# Variants of a minibinder against a Mesorhizobium thermonuclease family protein

The target was a thermonuclease family protein from Mesorhizobium.

Target sequence: MTIGVLAFATPKVPKAVPKLAEIKDIKGRLTVLTANSFEVDGTSIVLCGVRPSGTTSAEKVAHSVRLSYENAYVKCKPVGGGTPCDGKTVATLGRFIVAQCKIDGALDLATALTESGFLCGTIPVYKSC

Starting binder sequence: QRYKEGEILDYEQMKDYIPEIAEDYADRGGSSLDFLLAEVFNSFGAQFSAGEIVRAFNEVMAR

Backbone model:
Amino acid sequence: MTIGVLAFATPKVPKAVPKLAEIKDIKGRLTVLTANSFEVDGTSIVLCGVRPSGTTSAEKVAHSVRLSYENAYVKCKPVGGGTPCDGKTVATLGRFIVAQCKIDGALDLATALTESGFLCGTIPVYKSC
Amino acid sequence: QRYKEGEILDYEQMKDYIPEIAEDYADRGGSSLDFLLAEVFNSFGAQFSAGEIVRAFNEVMAR
Repeated sequence: MTIGVLAFATPKVPKAVPKLAEIKDIKGRLTVLTANSFEVDGTSIVLCGVRPSGTTSAEKVAHSVRLSYENAYVKCKPVGGGTPCDGKTVATLGRFIVAQCKIDGALDLATALTESGFLCGTIPVYKSC
Repeated sequence: QRYKEGEILDYEQMKDYIPEIAEDYADRGGSSLDFLLAEVFNSFGAQFSAGEIVRAFNEVMAR
């Protein structure tokens, strides 16, 4: 009579690595909808931290963006829609997700669009008009 | 033009600009509420969260 041991599969030690809110990336080929809105893998996207200039026709800007970036492979990270672009929360605007996107894992799309003069930065990391 | 002049706005001041943005959008032939909301975000997303913008937008459109 020696039962001094509980042999339960007890404690899985929880590796409670704090889960940052897992923000699901959106990947796929870029479809340009407007000067600052896109579709990627069936999800509508608005880029954080940029805006159209208002001095150039939005249709003409969208055409130029399409010539350069349509069908580029992108990975978009949903972000908050405030200042600065918050990489930890998800924000939506109707059907749109506010995001930051990278082309081929390297080139930030908003950076490319502001450096090209198609859009204007509204936060310090992007070129303003 | 809704380009910010370096001024920090409160919520009610931001909300007061929304009808002007909507008029400009309609003048350019726009008719989608979702794309109009994206236009409002283009103007105020640097100062206000998306939630604040959606709330302000809905309040204006309910009038």

All structures and binding effects described here were predicted by computation, not measured.

Round 1. Gln47→Asn was tried in the binder, and predicted binding dropped. Gln47, in helix 2, had only grazed the target's Thr83, and the variant could not be placed reliably. So slight a contact did not explain the loss.

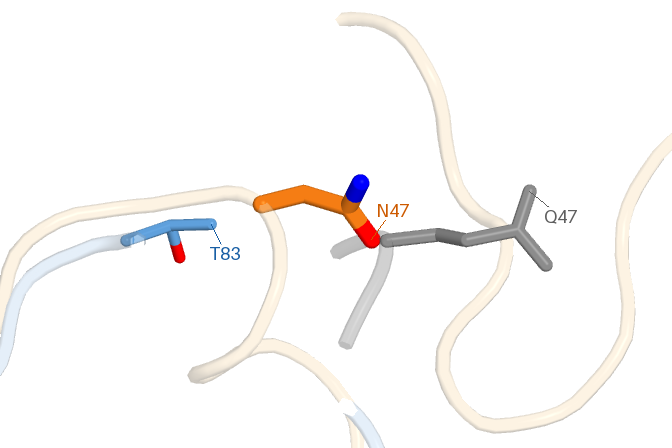
Gln47→Asn beside target Thr83, with the old side chain gray, the new one orange and target residues blue. Dashes in these pictures mark polar contacts in a single prediction; the description keeps to bonds found in a majority of the models.

Round 2. When the binder carried Gly45→Gln, its predicted affinity rose sharply, making this the best design so far. Glycine, in helix 2, had merely brushed target residues Gly81 to Thr83. Glutamine packed against the target's Cys48 and Thr122 and hydrogen-bonded to Thr122 and the backbone of Gly49 and Val50. Its amide apparently reached polar loop groups that glycine could not.

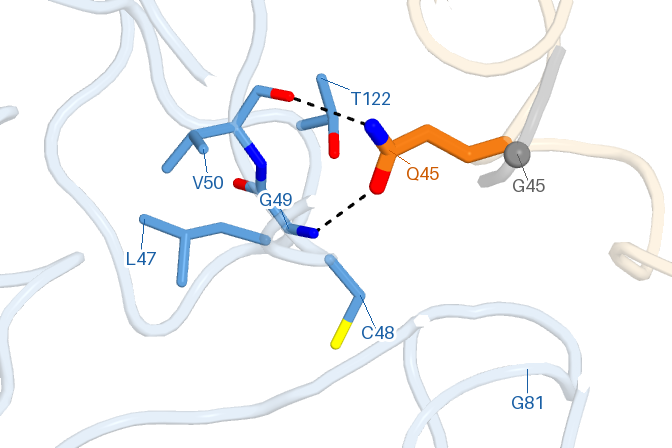
Gly45→Gln with target Cys48, Gly49, Val50 and Thr122.

Round 3. With Phe35→Met and Ser49→Asp, the modelled interaction suffered badly. In helix 2, Phe35 had rested against the target's Leu33, Thr34, Arg95 and Phe96, while the binder's loop residue Ser49 met target Gly82. No dependable complex emerged, so the missing ring, the added charge or both could have been responsible.

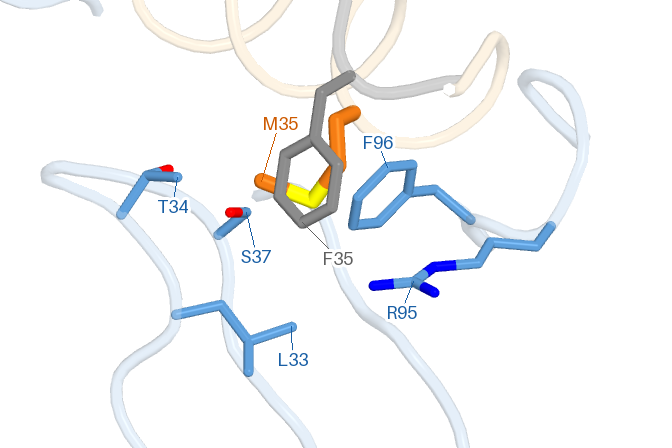
Phe35→Met, overlaid on the earlier pose, with target Leu33, Thr34, Arg95 and Phe96.

Round 4. Ala50→Pro gave a weaker predicted binder than the best design so far. In helix 3, proline added packing against the target's Ala91 and Val98 but, lacking an amide hydrogen, gave up alanine's backbone hydrogen bond to Gly81. The binder's Asp34 and Gln45 also lost contacts. In this background, the losses may have outweighed the new packing.

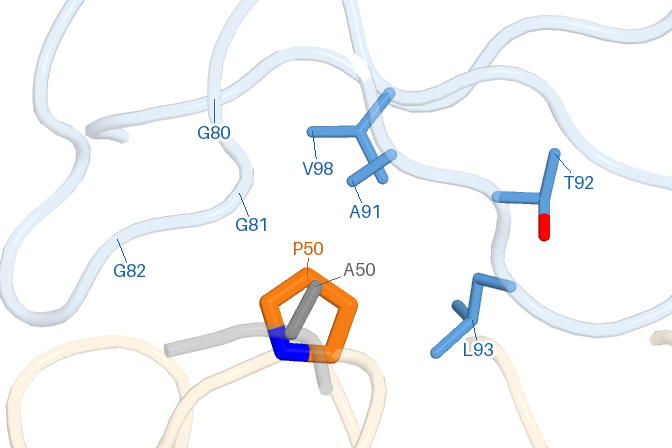
Ala50→Pro with target Gly81, Ala91 and Val98.

Round 5. Ala38→Ile was tried, and modelled binding held about steady, so the mutation was set aside. The larger helix 2 side chain reached the target's Val46 and Leu93 as well as Phe96, and binder Asp34 gained a salt bridge to target Arg95. Losses elsewhere, including binder Phe48's backbone hydrogen bond to target Thr83, perhaps offset these gains.

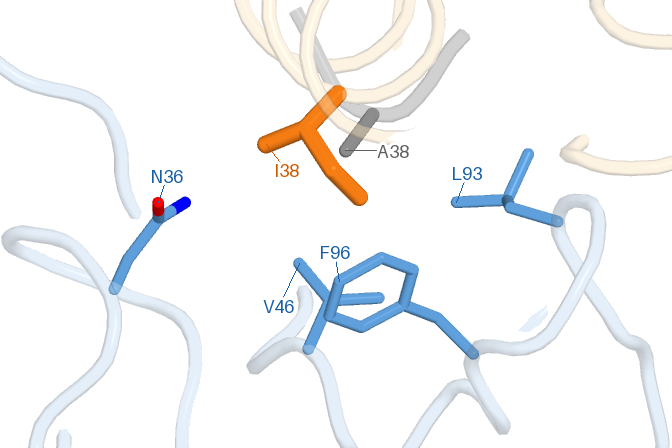
Ala38→Ile with target Val46, Leu93 and Phe96.

Round 6. When the binder carried Ala38→Met and Ser49→Thr, its expected affinity fell. Methionine kept the target's Phe96 and spread onto Thr34, Ser37 and Val46, while threonine still met Gly82. The binder's Phe41 and Gln45 both lost target Cys48, suggesting that the added bulk disturbed neighbouring packing.

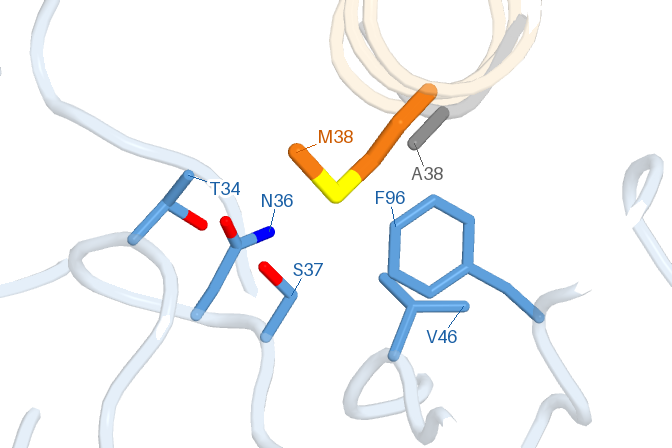
Ala38→Met with target Thr34, Ser37, Val46 and Phe96.

Round 7. With Gln45→Asn, the predicted interaction suffered greatly. Asparagine retained the hydrogen bonds to the target's Val50 backbone and Thr122, but lost the bond to Gly49 and the packing against Cys48 and Thr122. One methylene shorter, it probably could not span the site.

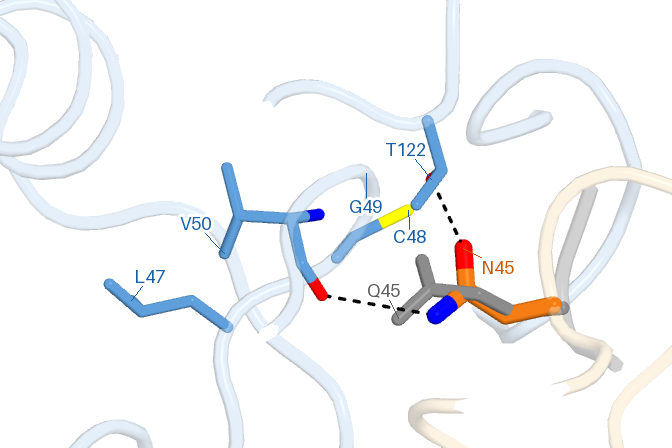
Gln45→Asn with target Cys48, Gly49, Val50 and Thr122.

Round 8. Asn42→Tyr with Ala50→Gly gave a far weaker predicted binder, whose placement was uncertain. Asn42, in helix 2, had hydrogen-bonded to the target's Asn36 and lain against Pro52, while binder Ala50 had paired with the backbone of target Gly81. Tyrosine may have crowded a polar site, or flexible glycine may have loosened helix 3.

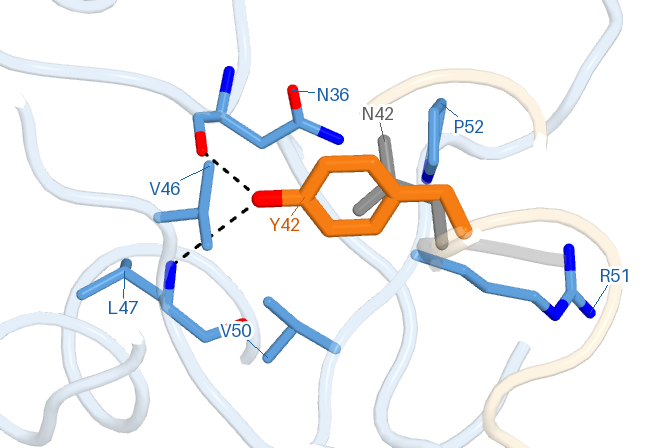
Asn42→Tyr with target Asn36, Arg51 and Pro52.

Round 9. Ala38→Ile and Val54→Glu were tried together; predicted binding rose, and both were kept. Isoleucine added the target's Val46 to the existing Phe96 contact. Glutamate, in helix 3, preserved valine's packing against target Leu93 and gained a hydrogen bond to the Gly94 backbone. Binder Asp34 again paired with target Arg95. Since isoleucine alone had made little difference, glutamate probably supplied the gain, at least in its company.

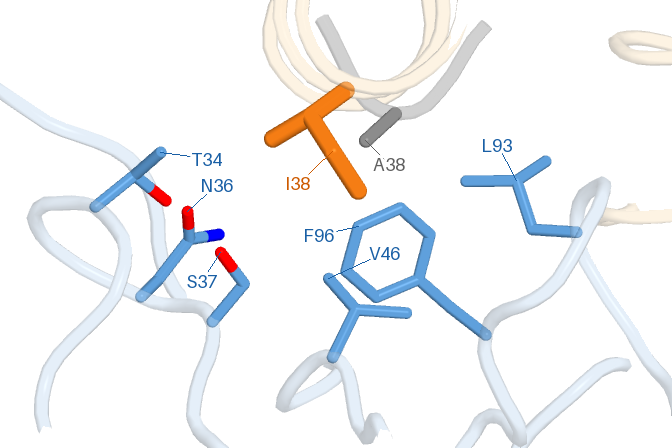
Ala38→Ile with target Thr34, Ser37, Val46 and Phe96.

Round 10. When the binder carried Asn42→Gln and Glu52→Pro, its computed affinity fell. Gln42 kept the hydrogen bond to the target's Asn36 but shifted from Pro52 to Arg51. Proline, in helix 3, gave up a glancing contact with target Thr83. Binder Gln45 gained other contacts but lost its hold on target Thr122. That loss, or helix strain from proline, may have been the cost.

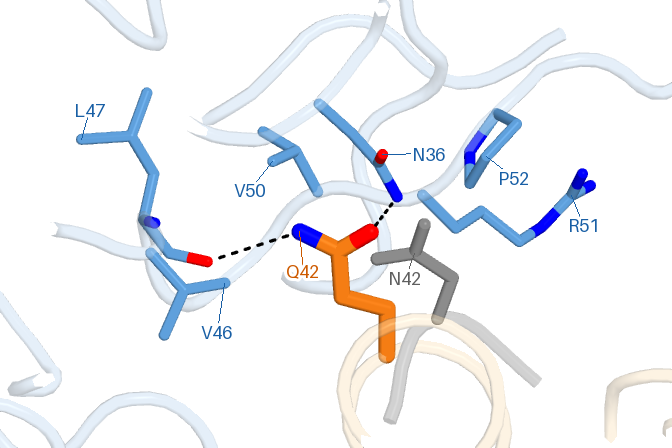
Asn42→Gln with target Asn36, Arg51 and Pro52.

Round 11. With Asp34→Tyr and Gln47→Asn, the modelled interaction suffered severely. Tyrosine, in helix 2, replaced the salt bridge to the target's Arg95 with a hydrogen bond and lost Phe96, while Asn47 made no lasting contact. Removing the charge pair plausibly hurt, but Gln47→Asn had also been unfavorable alone.

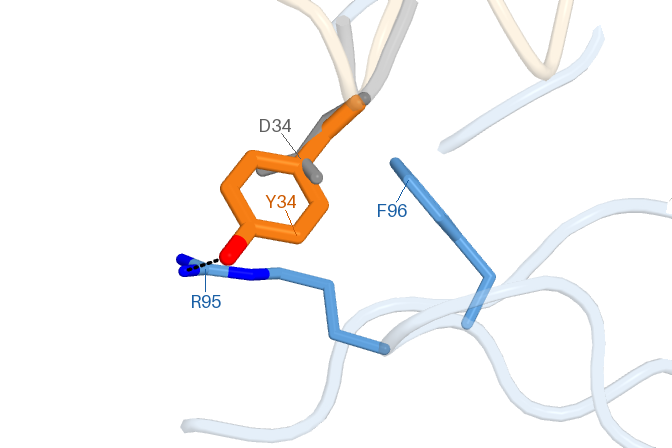
Asp34→Tyr with target Arg95 and Phe96.

Round 12. The Gln47→Ser variant was predicted to bind about as well as the best design so far, and was not adopted. Serine skimmed target Thr83 as glutamine had. A salt bridge between binder Glu5 and target Arg51 disappeared at no evident cost.

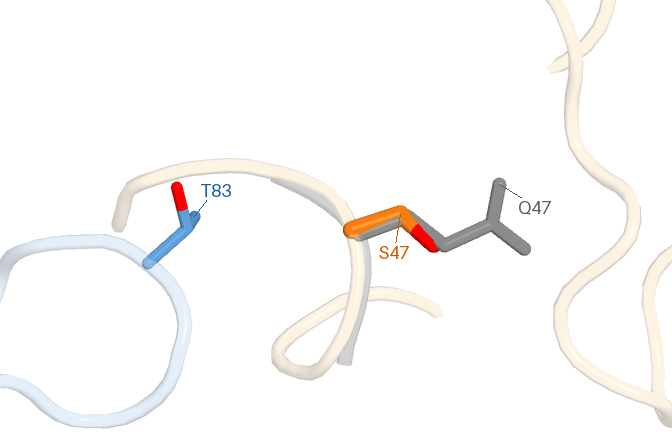
Gln47→Ser beside target Thr83.

Round 13. Phe41→Arg and Ala50→Pro were tried, and predicted binding dropped steeply, leaving no trustworthy pose. Phe41, in helix 2, had nestled against the target's Val46, Cys48 and Leu93, a nonpolar patch probably ill suited to a charge. Proline would also have removed the backbone bond to target Gly81, so the blame could not be divided.

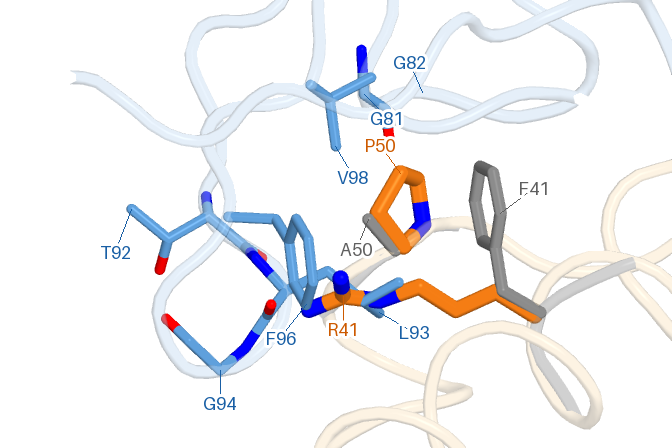
Phe41→Arg and Ala50→Pro, overlaid on the earlier pose, with target Gly81, Leu93, Phe96 and Val98.

Round 14. When the binder carried Ser49→Asp and Glu54→His, its predicted affinity fell. Histidine reproduced glutamate's contacts with the target's Leu93 and Gly94. Aspartate lost serine's backbone hydrogen bond to target Thr83 and only brushed Gly81 and Gly82. Binder Phe48 and Ala50 also lost their backbone bonds to that loop, whose release seemed the likelier cause.

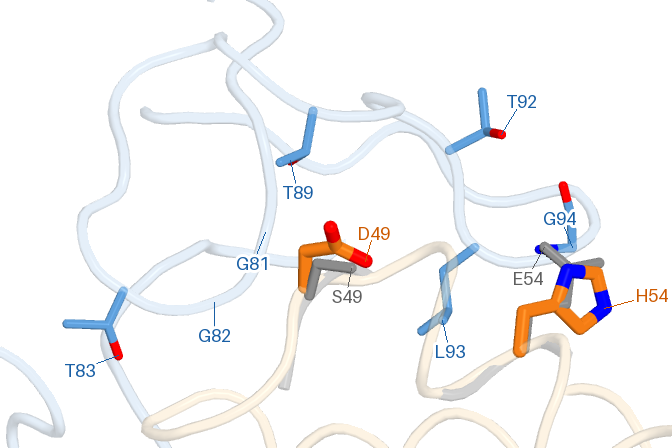
Ser49→Asp and Glu54→His with target Gly81, Gly82, Thr83, Leu93 and Gly94.

Round 15. With Glu39→Asp and Ser49→Asn, the computed interaction was essentially unaffected, and neither was kept. Position 39, in helix 2, lost only a marginal contact with target Ala58. Asparagine, neutral like serine, maintained the packing against target Gly82 and the backbone bond to Thr83, which probably explained the tolerance.

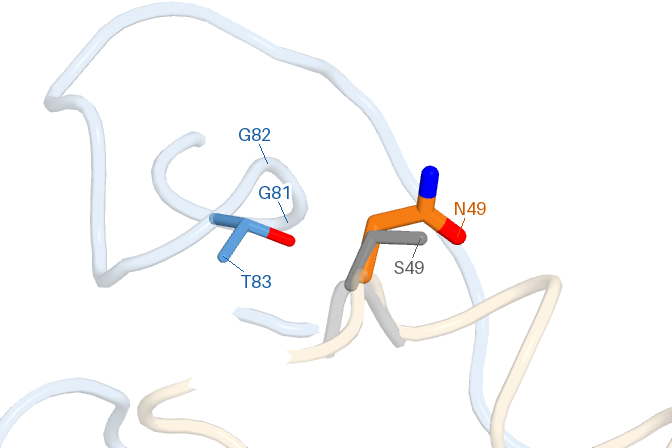
Ser49→Asn with target Gly81, Gly82 and Thr83.

Round 16. Asp34→Glu with Ile38→Gln gave a weaker predicted binder. The salt bridge to the target's Arg95 survived, and Gln38 hydrogen-bonded to target Ser37 while still touching Val46. However, both new residues lost target Phe96, and binder Gln45 lost its hydrogen bond to target Thr122. The new polar contact apparently did not compensate.

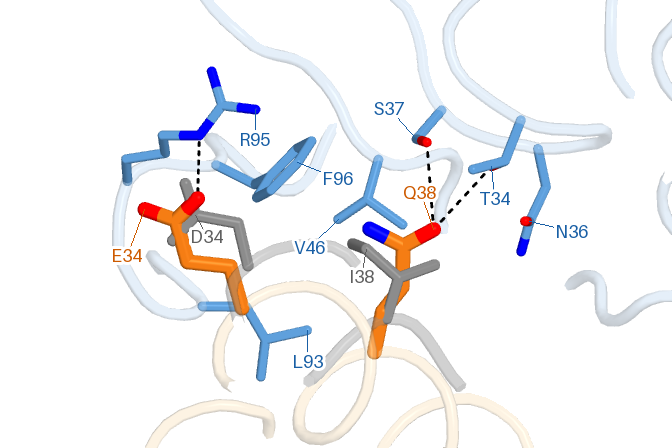
Ile38→Gln and Asp34→Glu with target Ser37, Val46, Arg95 and Phe96.

Round 17. Ala46→Val and Ala50→Pro were tried; modelled binding rose, and both were kept. Valine, in helix 2, packed against target Thr122, which alanine had scarcely reached. Proline again exchanged the backbone bond to the target's Gly81 for contacts with Ala91 and Val98, and bonds to target Gly49 from binder Gln45 and to target Thr83 from binder Phe48 lapsed. Given round 4, valine or the intervening mutations may have tipped the balance, but valine was never tested alone.

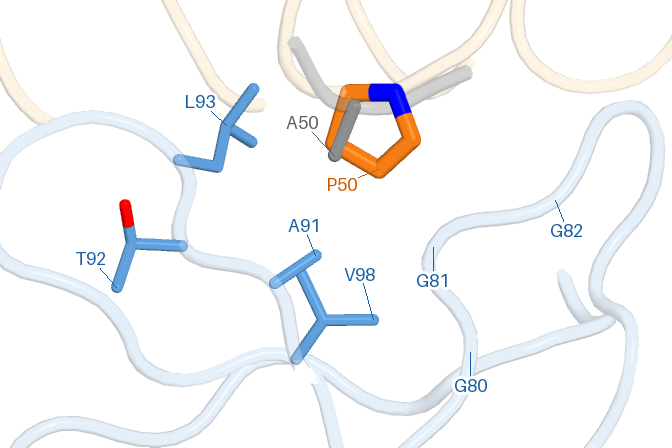
Ala50→Pro with target Gly81, Ala91, Leu93 and Val98.

The round 17 variant was the best overall, with a confidently modelled interface and far better predicted binding than the start. It carried Ala38→Ile, Gly45→Gln, Ala46→Val, Ala50→Pro and Val54→Glu.

Final binder sequence: QRYKEGEILDYEQMKDYIPEIAEDYADRGGSSLDFLLIEVFNSFQVQFSPGEIERAFNEVMAR

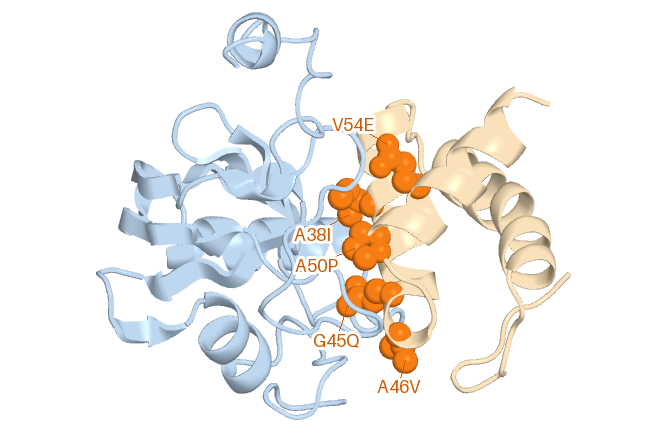
The final complex, with the target pale blue, the binder pale orange and side chains differing from the start as orange spheres.

The predictions favored an interface carried by the binder's helix 2. The clearest preference was for glutamine at 45, long enough to bridge the target's Val50 backbone and Thr122 while packing there. Nonpolar Phe35, Leu37, Ile38 and Phe41 on the binder covered the target's Leu33, Val46, Leu93 and Phe96. Alongside them, aspartate at 34 paired with target Arg95, and asparagine at 42 with target Asn36.

Further along the binder, the predictions favored valine at 46 together with proline at 50, serine or asparagine at 49 with its backbone bonded to target Thr83, and glutamate at 54 reaching target Gly94. They argued against asparagine at binder positions 45 and 47. Less certainly, because these mutations came in pairs, they disfavored replacing Phe35 or Phe41, enlarging Asp34 or Asn42, and introducing methionine or glutamine at 38, aspartate at 49 or proline at 52.